# Changing a nanobody against a stress-response barrel protein

The target is a bacterial stress-response A/B barrel domain-containing protein: MARVKHIALVQFKADTTPDQIDQVFSTLLDLSESIPGVEDFISGANNSPEGLAGGHTHAFVMTLTDAAARDAYLTHPEHQAFVQNYLPLIEKVTVVDFEL

The binder is a nanobody that starts as: EVQLVESGGGLVEAGGSLRLSCVASGLVFDLQSAAWFRQVPGQEREFVSHIVYLFGITYYADSVKGRFTISRDNAKNAMYLQMNELKPDDTAVYYCAASDKIPPEDNEEWGYGFWGQGTQVTVSS

Co-folded model of the target and the binder:
């Protein structure tokens, strides 16, 4: 079964602090280690000079073992609790998934 | 240029059910959330329910919790409100609304930039 890259571009609200952003990605890293089927997680602040970010301030990339693992991650209770807890900090999210 | 079209309203006896639909068209790619509001003539528009597209997170006004269910069909760009155990107090014009941003949790109508024309729901005793 093909591995899946799960890619998210995030725009945090303008008043979101650096400490809050660190909490978001630290919690996501913890989830990536506790939820079965997540093989890798990386994140970072946008530093592209091209002006093509569409307002997105940060990104993360997660690798899942297959499409079923990606689907299970998306519906996992810990992931849903994370989203609900940090939703107030987020202006928008754009997501692209693809298989390897 | 997002257009929202509601349907499914009508007359129903108390205790009955209706399913409202809201179909979005136009530049729908940037939508992040959608909601139902309702309004009785002469009163302020009242929040009913919303769904945040990020993982389908839902919230309901206390007055409808347990009776109404909001849902979304991503493939059809459609949102639904299943209304069960309808009461005369549910009589109102129901409006579909949408936003290209994740709205604040306070569920204020100013957080929604796109609106449908409304569909009448009338619940008789």
């Amino acid at each position: 079964m093909a591995r899946v890259k799960h890619i998210a571009l995030v725009q945090f609200k303008a008043d979101t602090t650096p400490d809050q952003i660190d909490q978001v990605f630290s919690t996501l890293l913890d989830l990536s280690e506790s939820i079965p089927g997540v093989e890798d997680f990386i994140s970072g602040a946008n530093n592209s000079p091209e002006g093509l970010a569409g307002g997105h301030t940060h990104a993360f990339v997660m690798t899942l073992t297959d499409a079923a693992a990606r689907d299970a991650y998306l519906t996992h209770p810990e992931h849903q609790a994370f989203v609900q807890n940090y939703l107030p900090l987020i202006e928008k999210v754009t997501v692209v998934d693809f298989e390897l | 240029e997002v257009q929202l079209v509601e349907s499914g309203g009508g007359l129903v006896e108390a205790g009955g059910s209706l399913r409202l639909s809201c179909v979005a068209s136009g530049l729908v790619f940037d939508l992040q959330s959608a909601a139902w509001f309702r309004q009785v003539p002469g009163q302020e528009r009242e929040f009913v329910s919303h769904i945040v597209y990020l993982f389908g997170i839902t919230y309901y006004a206390d007055s409808v919790k347990g009776r109404f269910t909001i849902s979304r069909d991503n493939a059809k760009n459609a949102m639904y409100l299943q209304m069960n155990e309808l009461k005369p107090d549910d009589t109102a014009v129901y409006y579909c609304a949408a936003s290209d941003k994740i709205p604040p949790e306070d569920n204020e109508e100013w957080g929604y930039g796109f609106w449908g024309q409304g569909t009448q729901v009338t619940v008789s005793s």

The site combines a helical stretch of the target (Gln80, Val83, Gln84, Leu87), strand residues (Gln11, Glu91, Lys92, Val93) and the loop residues Lys13 and Ile90. The nanobody's CDR2 loop faces the helix, while CDR1 and CDR3 reach the strand around target Lys92. Numbering runs sequentially along each chain and follows no antibody scheme.

All structures and outcomes here are computed rather than measured, so real binding may differ. Each round alters the parent sequence, meaning the best design so far.

## CDR2 and the CDR3 contact with the strand

What happens when V52R, L54S, I57E and I102P are made together? The variant is predicted to bind more weakly than the parent sequence. In the parent, binder Val52 rests on target Leu87 and binder Leu54 on target Val83, while the backbone of binder Ile102 hydrogen-bonds to target Lys13 and Glu91. Polar replacements may suit that hydrophobic surface poorly, and proline has no backbone NH to donate. The variant cannot be placed reliably, however, so its own contacts are unknown.

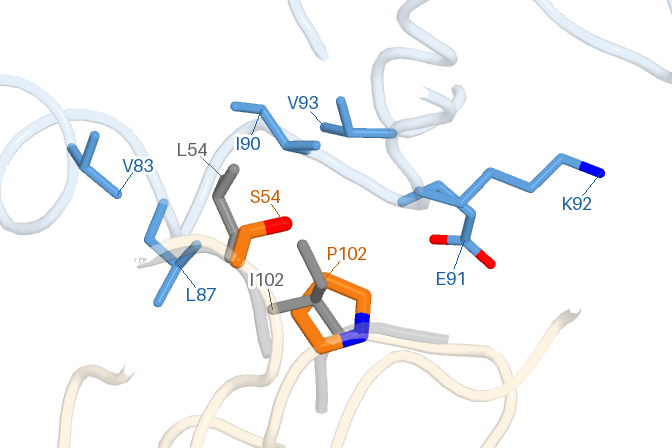
I102P and L54S are laid onto the parent's pose near target Val83, Leu87 and Glu91, with old side chains gray, new ones orange and target residues blue. Only one of the repeated predictions is pictured each time, with dashes for its possible hydrogen bonds; some don't hold up in repeat predictions, and the text doesn't count them.

How do L54F, F55Y and I102S fare? Predicted binding is weaker. The parent's Phe55 lies against target Leu74, His79 and Val83, and its Ile102 against target Leu87 and Ile90. Serine gives up most of that nonpolar side chain at 102, while the other changes add bulk to CDR2. Either could matter, and the new pose is too uncertain to tell.

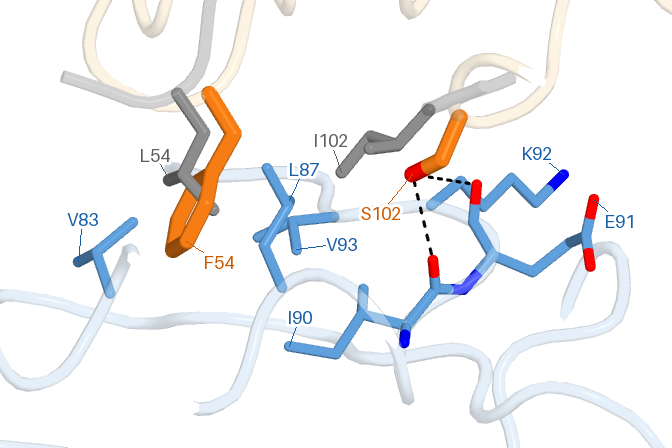
I102S and L54F are shown with target Val83, Leu87 and Ile90.

What about V52I, L54N, F55P and I102L? This design is also predicted to bind more weakly, and it has no dependable pose. Two changes are conservative, but asparagine puts a polar group where binder Leu54 meets target Val83, and proline removes an aromatic ring while constraining the loop.

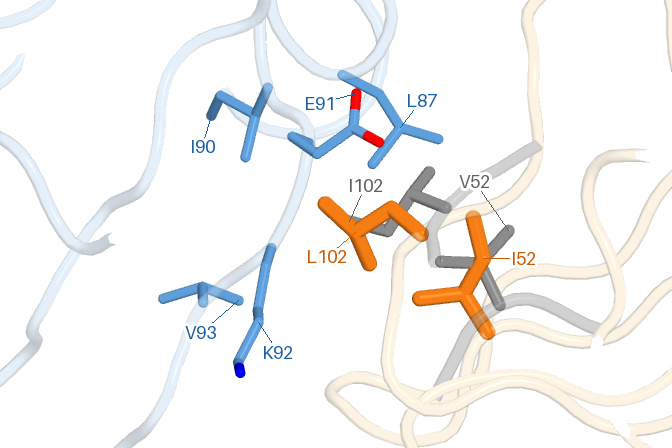
I102L and V52I appear beside target Leu87 and Ile90.

## Around the three binding loops

Does D30S alone make a difference? Predicted binding is about the same, and the parent sequence stays. Binder Asp30, in CDR1, has no steady contact with the target, which fits an indifference to its charge, although the serine variant's placement is uncertain.

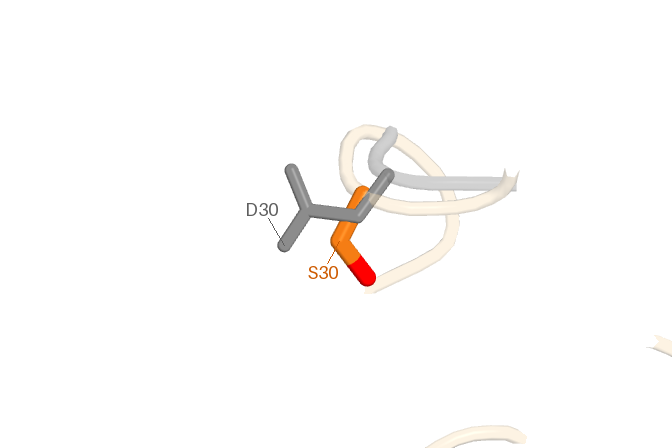
D30S is shown with no target residue close enough to draw.

What follows from F55Y, I57F and I102K? Weaker binding is predicted. Binder Ile57 only grazes target Val83 and Gln84, so it has little contact to lose. Lysine at 102 would bring a charge to the hydrophobic patch of target Leu87 and Ile90, near target Lys13 and Lys92. That is a plausible cost, with no trustworthy pose to confirm it.

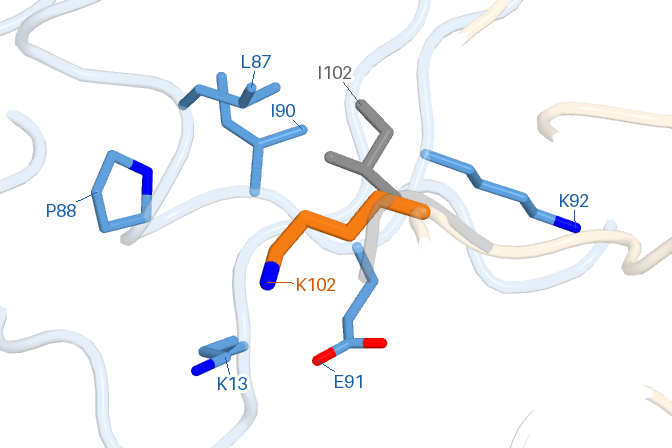
I102K is shown among target Lys13, Leu87, Ile90 and Lys92.

How does the binder respond to I57Q, K101V and I102L? It is predicted to bind more weakly. The parent's Lys101 lies against target Glu91, and valine removes the positive charge beside that acid. Leucine keeps position 102 hydrophobic but branches differently. The new contacts are unresolved, and no single change can be blamed.

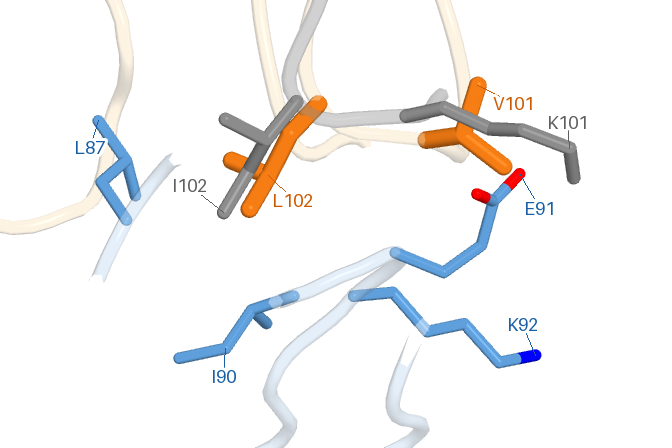
I102L and K101V appear with target Leu87, Ile90 and Glu91.

Where do Q32K, F55Y and I102S lead? Predicted binding is again weaker. Binder Gln32 leans on target Lys92 and hydrogen-bonds to the backbone of target Val93. Lysine could disturb that bond and set two positive charges side by side, though the pose is unclear and the other two changes also appear in an earlier weaker variant.

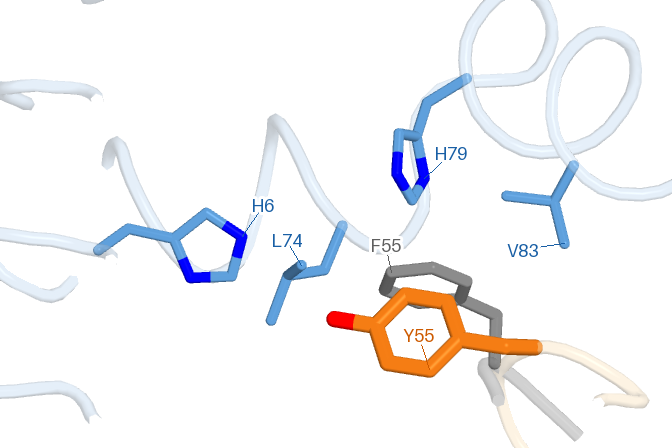
F55Y is shown with target His6, Leu74, His79 and Val83.

And I57L by itself? Predicted binding is essentially unchanged, and the change is not kept. Swapping isomers at a position that only brushes the target helix plausibly costs little, although the leucine's contacts cannot be established.

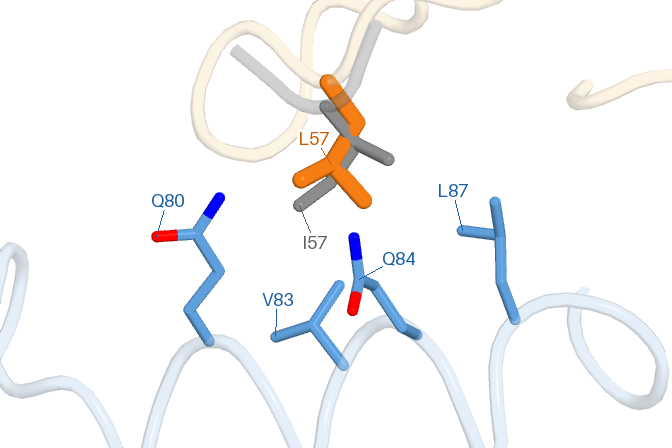
I57L sits beside target Gln80, Val83, Gln84 and Leu87.

What if I57L comes with F55Y, K101Y and I102V? The combination is predicted to bind more weakly, with no settled pose. Since I57L alone is neutral, suspicion falls on its companions. They add a hydroxyl to the ring at 55, remove the charge beside target Glu91, and shorten the side chain that reaches target Leu87 and Ile90.

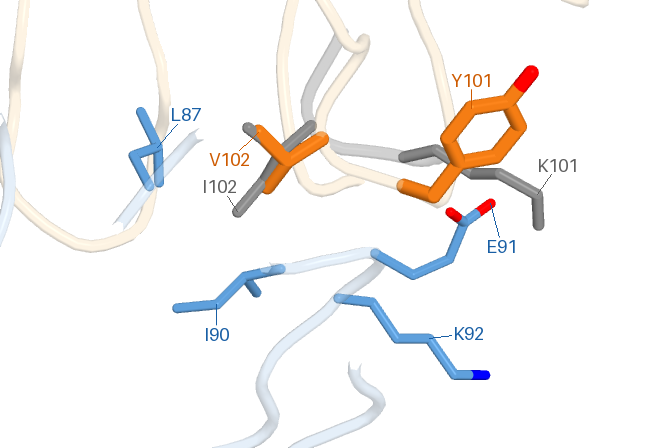
I102V and K101Y are drawn with target Leu87, Ile90, Glu91 and Lys92.

## Along CDR3 and across the site

What does G111D do? The variant is predicted to bind more tightly and becomes the parent sequence. Neither glycine nor aspartate at this CDR3 position touches the target steadily, so direct contacts do not explain the gain. An effect on loop shape is possible: in the new parent, binder Lys101 forms a salt bridge with target Glu91, and binder Ile57 rests on target Gln84 and Leu87.

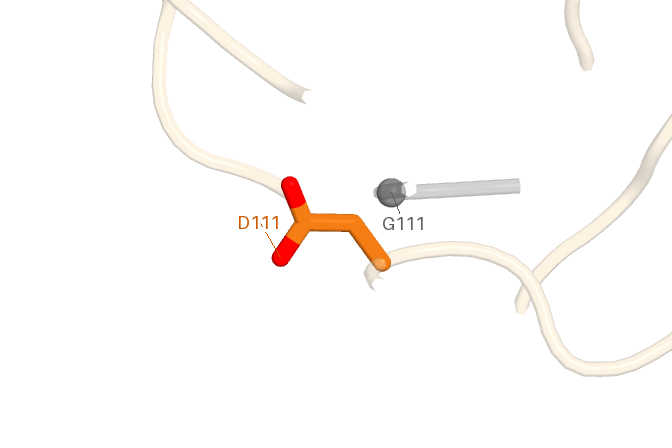
G111D is shown with no target residue within drawing range.

How do L54I, F55L and I102M compare with this parent? Predicted binding is much the same, so they are left behind. Binder Ile54 still meets target Val83, as does binder Leu55, which trades target Leu74 and His79 for Gln80. Binder Met102 covers target Leu87, Ile90 and Glu91 and keeps the backbone bond to Glu91. Its bond to target Lys13 is lost, as is the contact between binder Ile57 and target Leu87. These hydrophobic replacements appear to preserve enough of the fit.

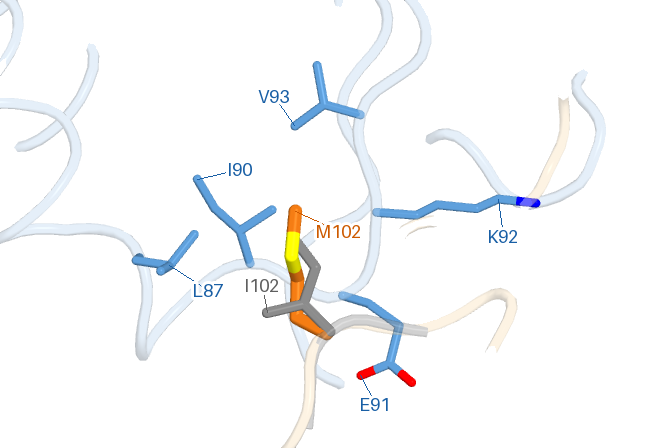
I102M is shown with target Leu87, Ile90 and Glu91.

What comes of Q32R, F55S and I57E? Predicted binding is much weaker. Arginine would bring positive charge toward target Lys92, glutamate would put an acid against target Leu87, and serine removes the ring beside target Val83. Without a reliable pose, these remain possible causes.

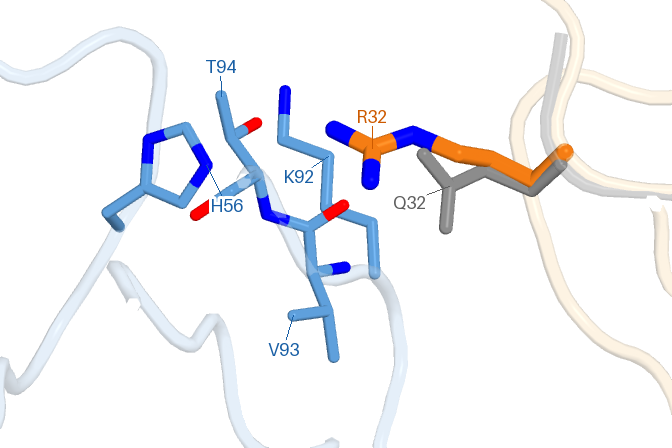
Q32R is laid onto the parent's pose near target His56, Lys92, Val93 and Thr94.

What is the effect of L54N, F55M, D100F and I102M? The design is predicted to bind far more weakly, and its position on the target is unresolved. Methionine at 102 is tolerated in an earlier round, which points toward the other changes. Asparagine again replaces a hydrophobic partner of target Val83. Binder Asp100 hardly reaches target Lys92, so a bulky ring there might act through the shape of CDR3.

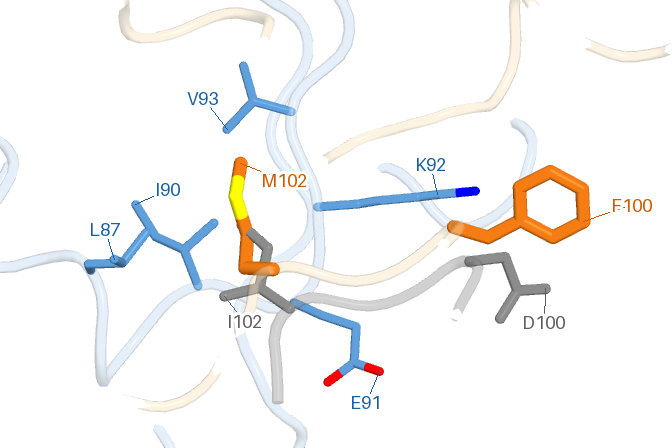
I102M and D100F appear with target Leu87, Ile90 and Lys92.

How does I102F behave on its own? Predicted binding is weaker, and here the loss belongs to one change. The parent's Ile102 fits against target Leu87, Glu91 and Lys92 while making its backbone hydrogen bonds. A rigid ring may be too bulky for that arrangement, where flexible methionine can adapt, but the new contacts are uncertain.

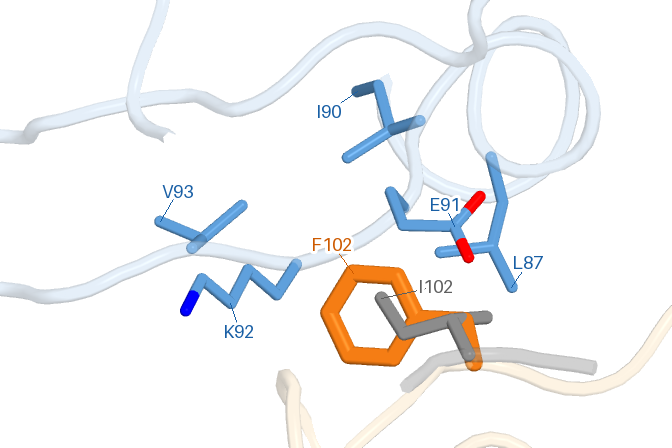
I102F is shown beside target Leu87, Ile90, Glu91 and Lys92.

## The helix, the strand and the binder's periphery

What happens with V28T, F55G and K101R? The variant is predicted to bind far more tightly, and all three changes enter the parent sequence. Binder Gly55 gives up the ring's contacts with target Leu74, His79 and Val83, and its backbone hydrogen-bonds to target Gln80. Binder Leu54 now reaches target Leu87 and Val93 as well, suggesting that glycine's flexibility lets CDR2 settle more closely.

Binder Arg101 keeps the salt bridge to target Glu91, despite lying near the positive charge of target Lys92. Binder position 28 has no steady contact before or after. The CDR2 rearrangement is an appealing explanation, but no variant separates the three changes.

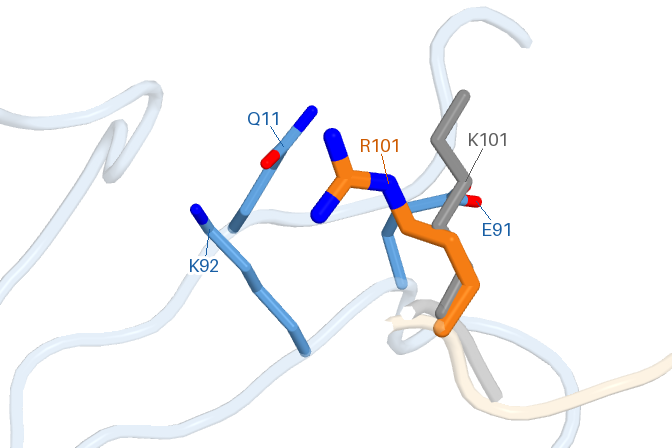
K101R is shown with target Gln11, Glu91 and Lys92.

What do A34M, Y53L, N107P and W110E bring? Predicted binding is stronger, and all four are carried forward. They span the three loops, yet none of the old or new residues holds a steady contact with the target. The contacts therefore leave the gain unexplained, though altered loop packing or stiffness could contribute.

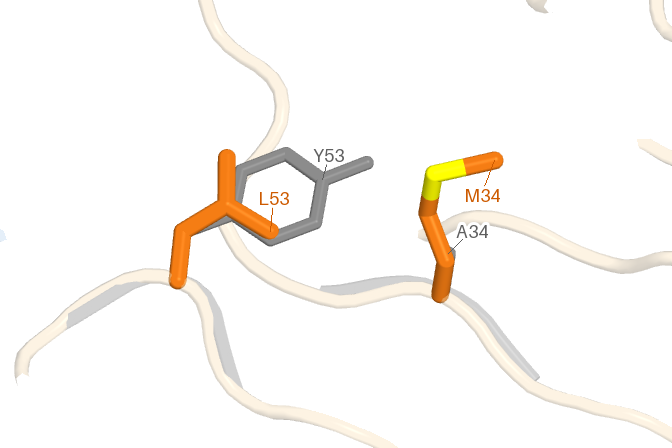
A34M and Y53L are shown with no target residue near enough to draw.

## The whole interface

The best design carries V28T, A34M, Y53L, F55G, K101R, N107P, W110E and G111D. It is predicted to bind far more tightly than the starting nanobody, with a confidently modelled interface.

Its sequence is: EVQLVESGGGLVEAGGSLRLSCVASGLTFDLQSMAWFRQVPGQEREFVSHIVLLGGITYYADSVKGRFTISRDNAKNAMYLQMNELKPDDTAVYYCAASDRIPPEDPEEEDYGFWGQGTQVTVSS

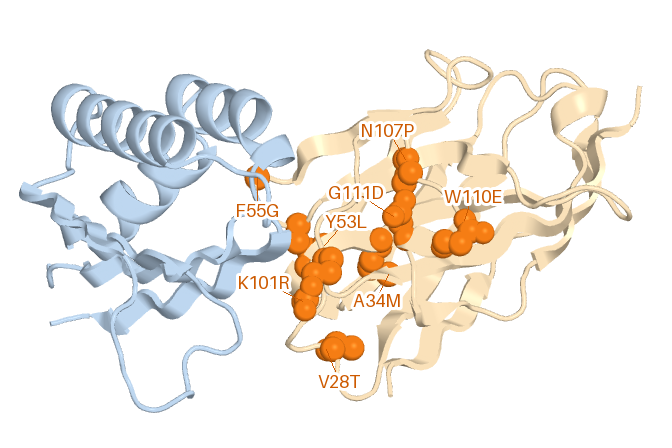
The final complex shows the target in pale blue and the binder in pale orange, with side chains that differ from the start as orange spheres.

Against the target helix, the predictions favor hydrophobic cover around Val83 and Leu87, supplied by binder Val52, Leu54, Ile57 and Tyr59. Binder position 55 needs no aromatic ring, and the best design uses glycine with a backbone bond to target Gln80.

Along the strand, they favor binder Gln32 bonding to the backbone of target Val93, a positive side chain at binder 101 for target Glu91, and a medium-sized hydrophobic residue at binder 102. Isoleucine there combines side-chain packing with backbone bonds to target Lys13 and Glu91.

The clearest thing to avoid is phenylalanine at binder 102. Polar or charged residues at binder 52, 54, 57 or 102, positive charge at 32, and loss of charge at 101 also accompany weaker predicted binding, though each is seen only alongside other changes. Loop positions that never steadily touch the target deserve attention too, since changing them can strengthen predicted binding.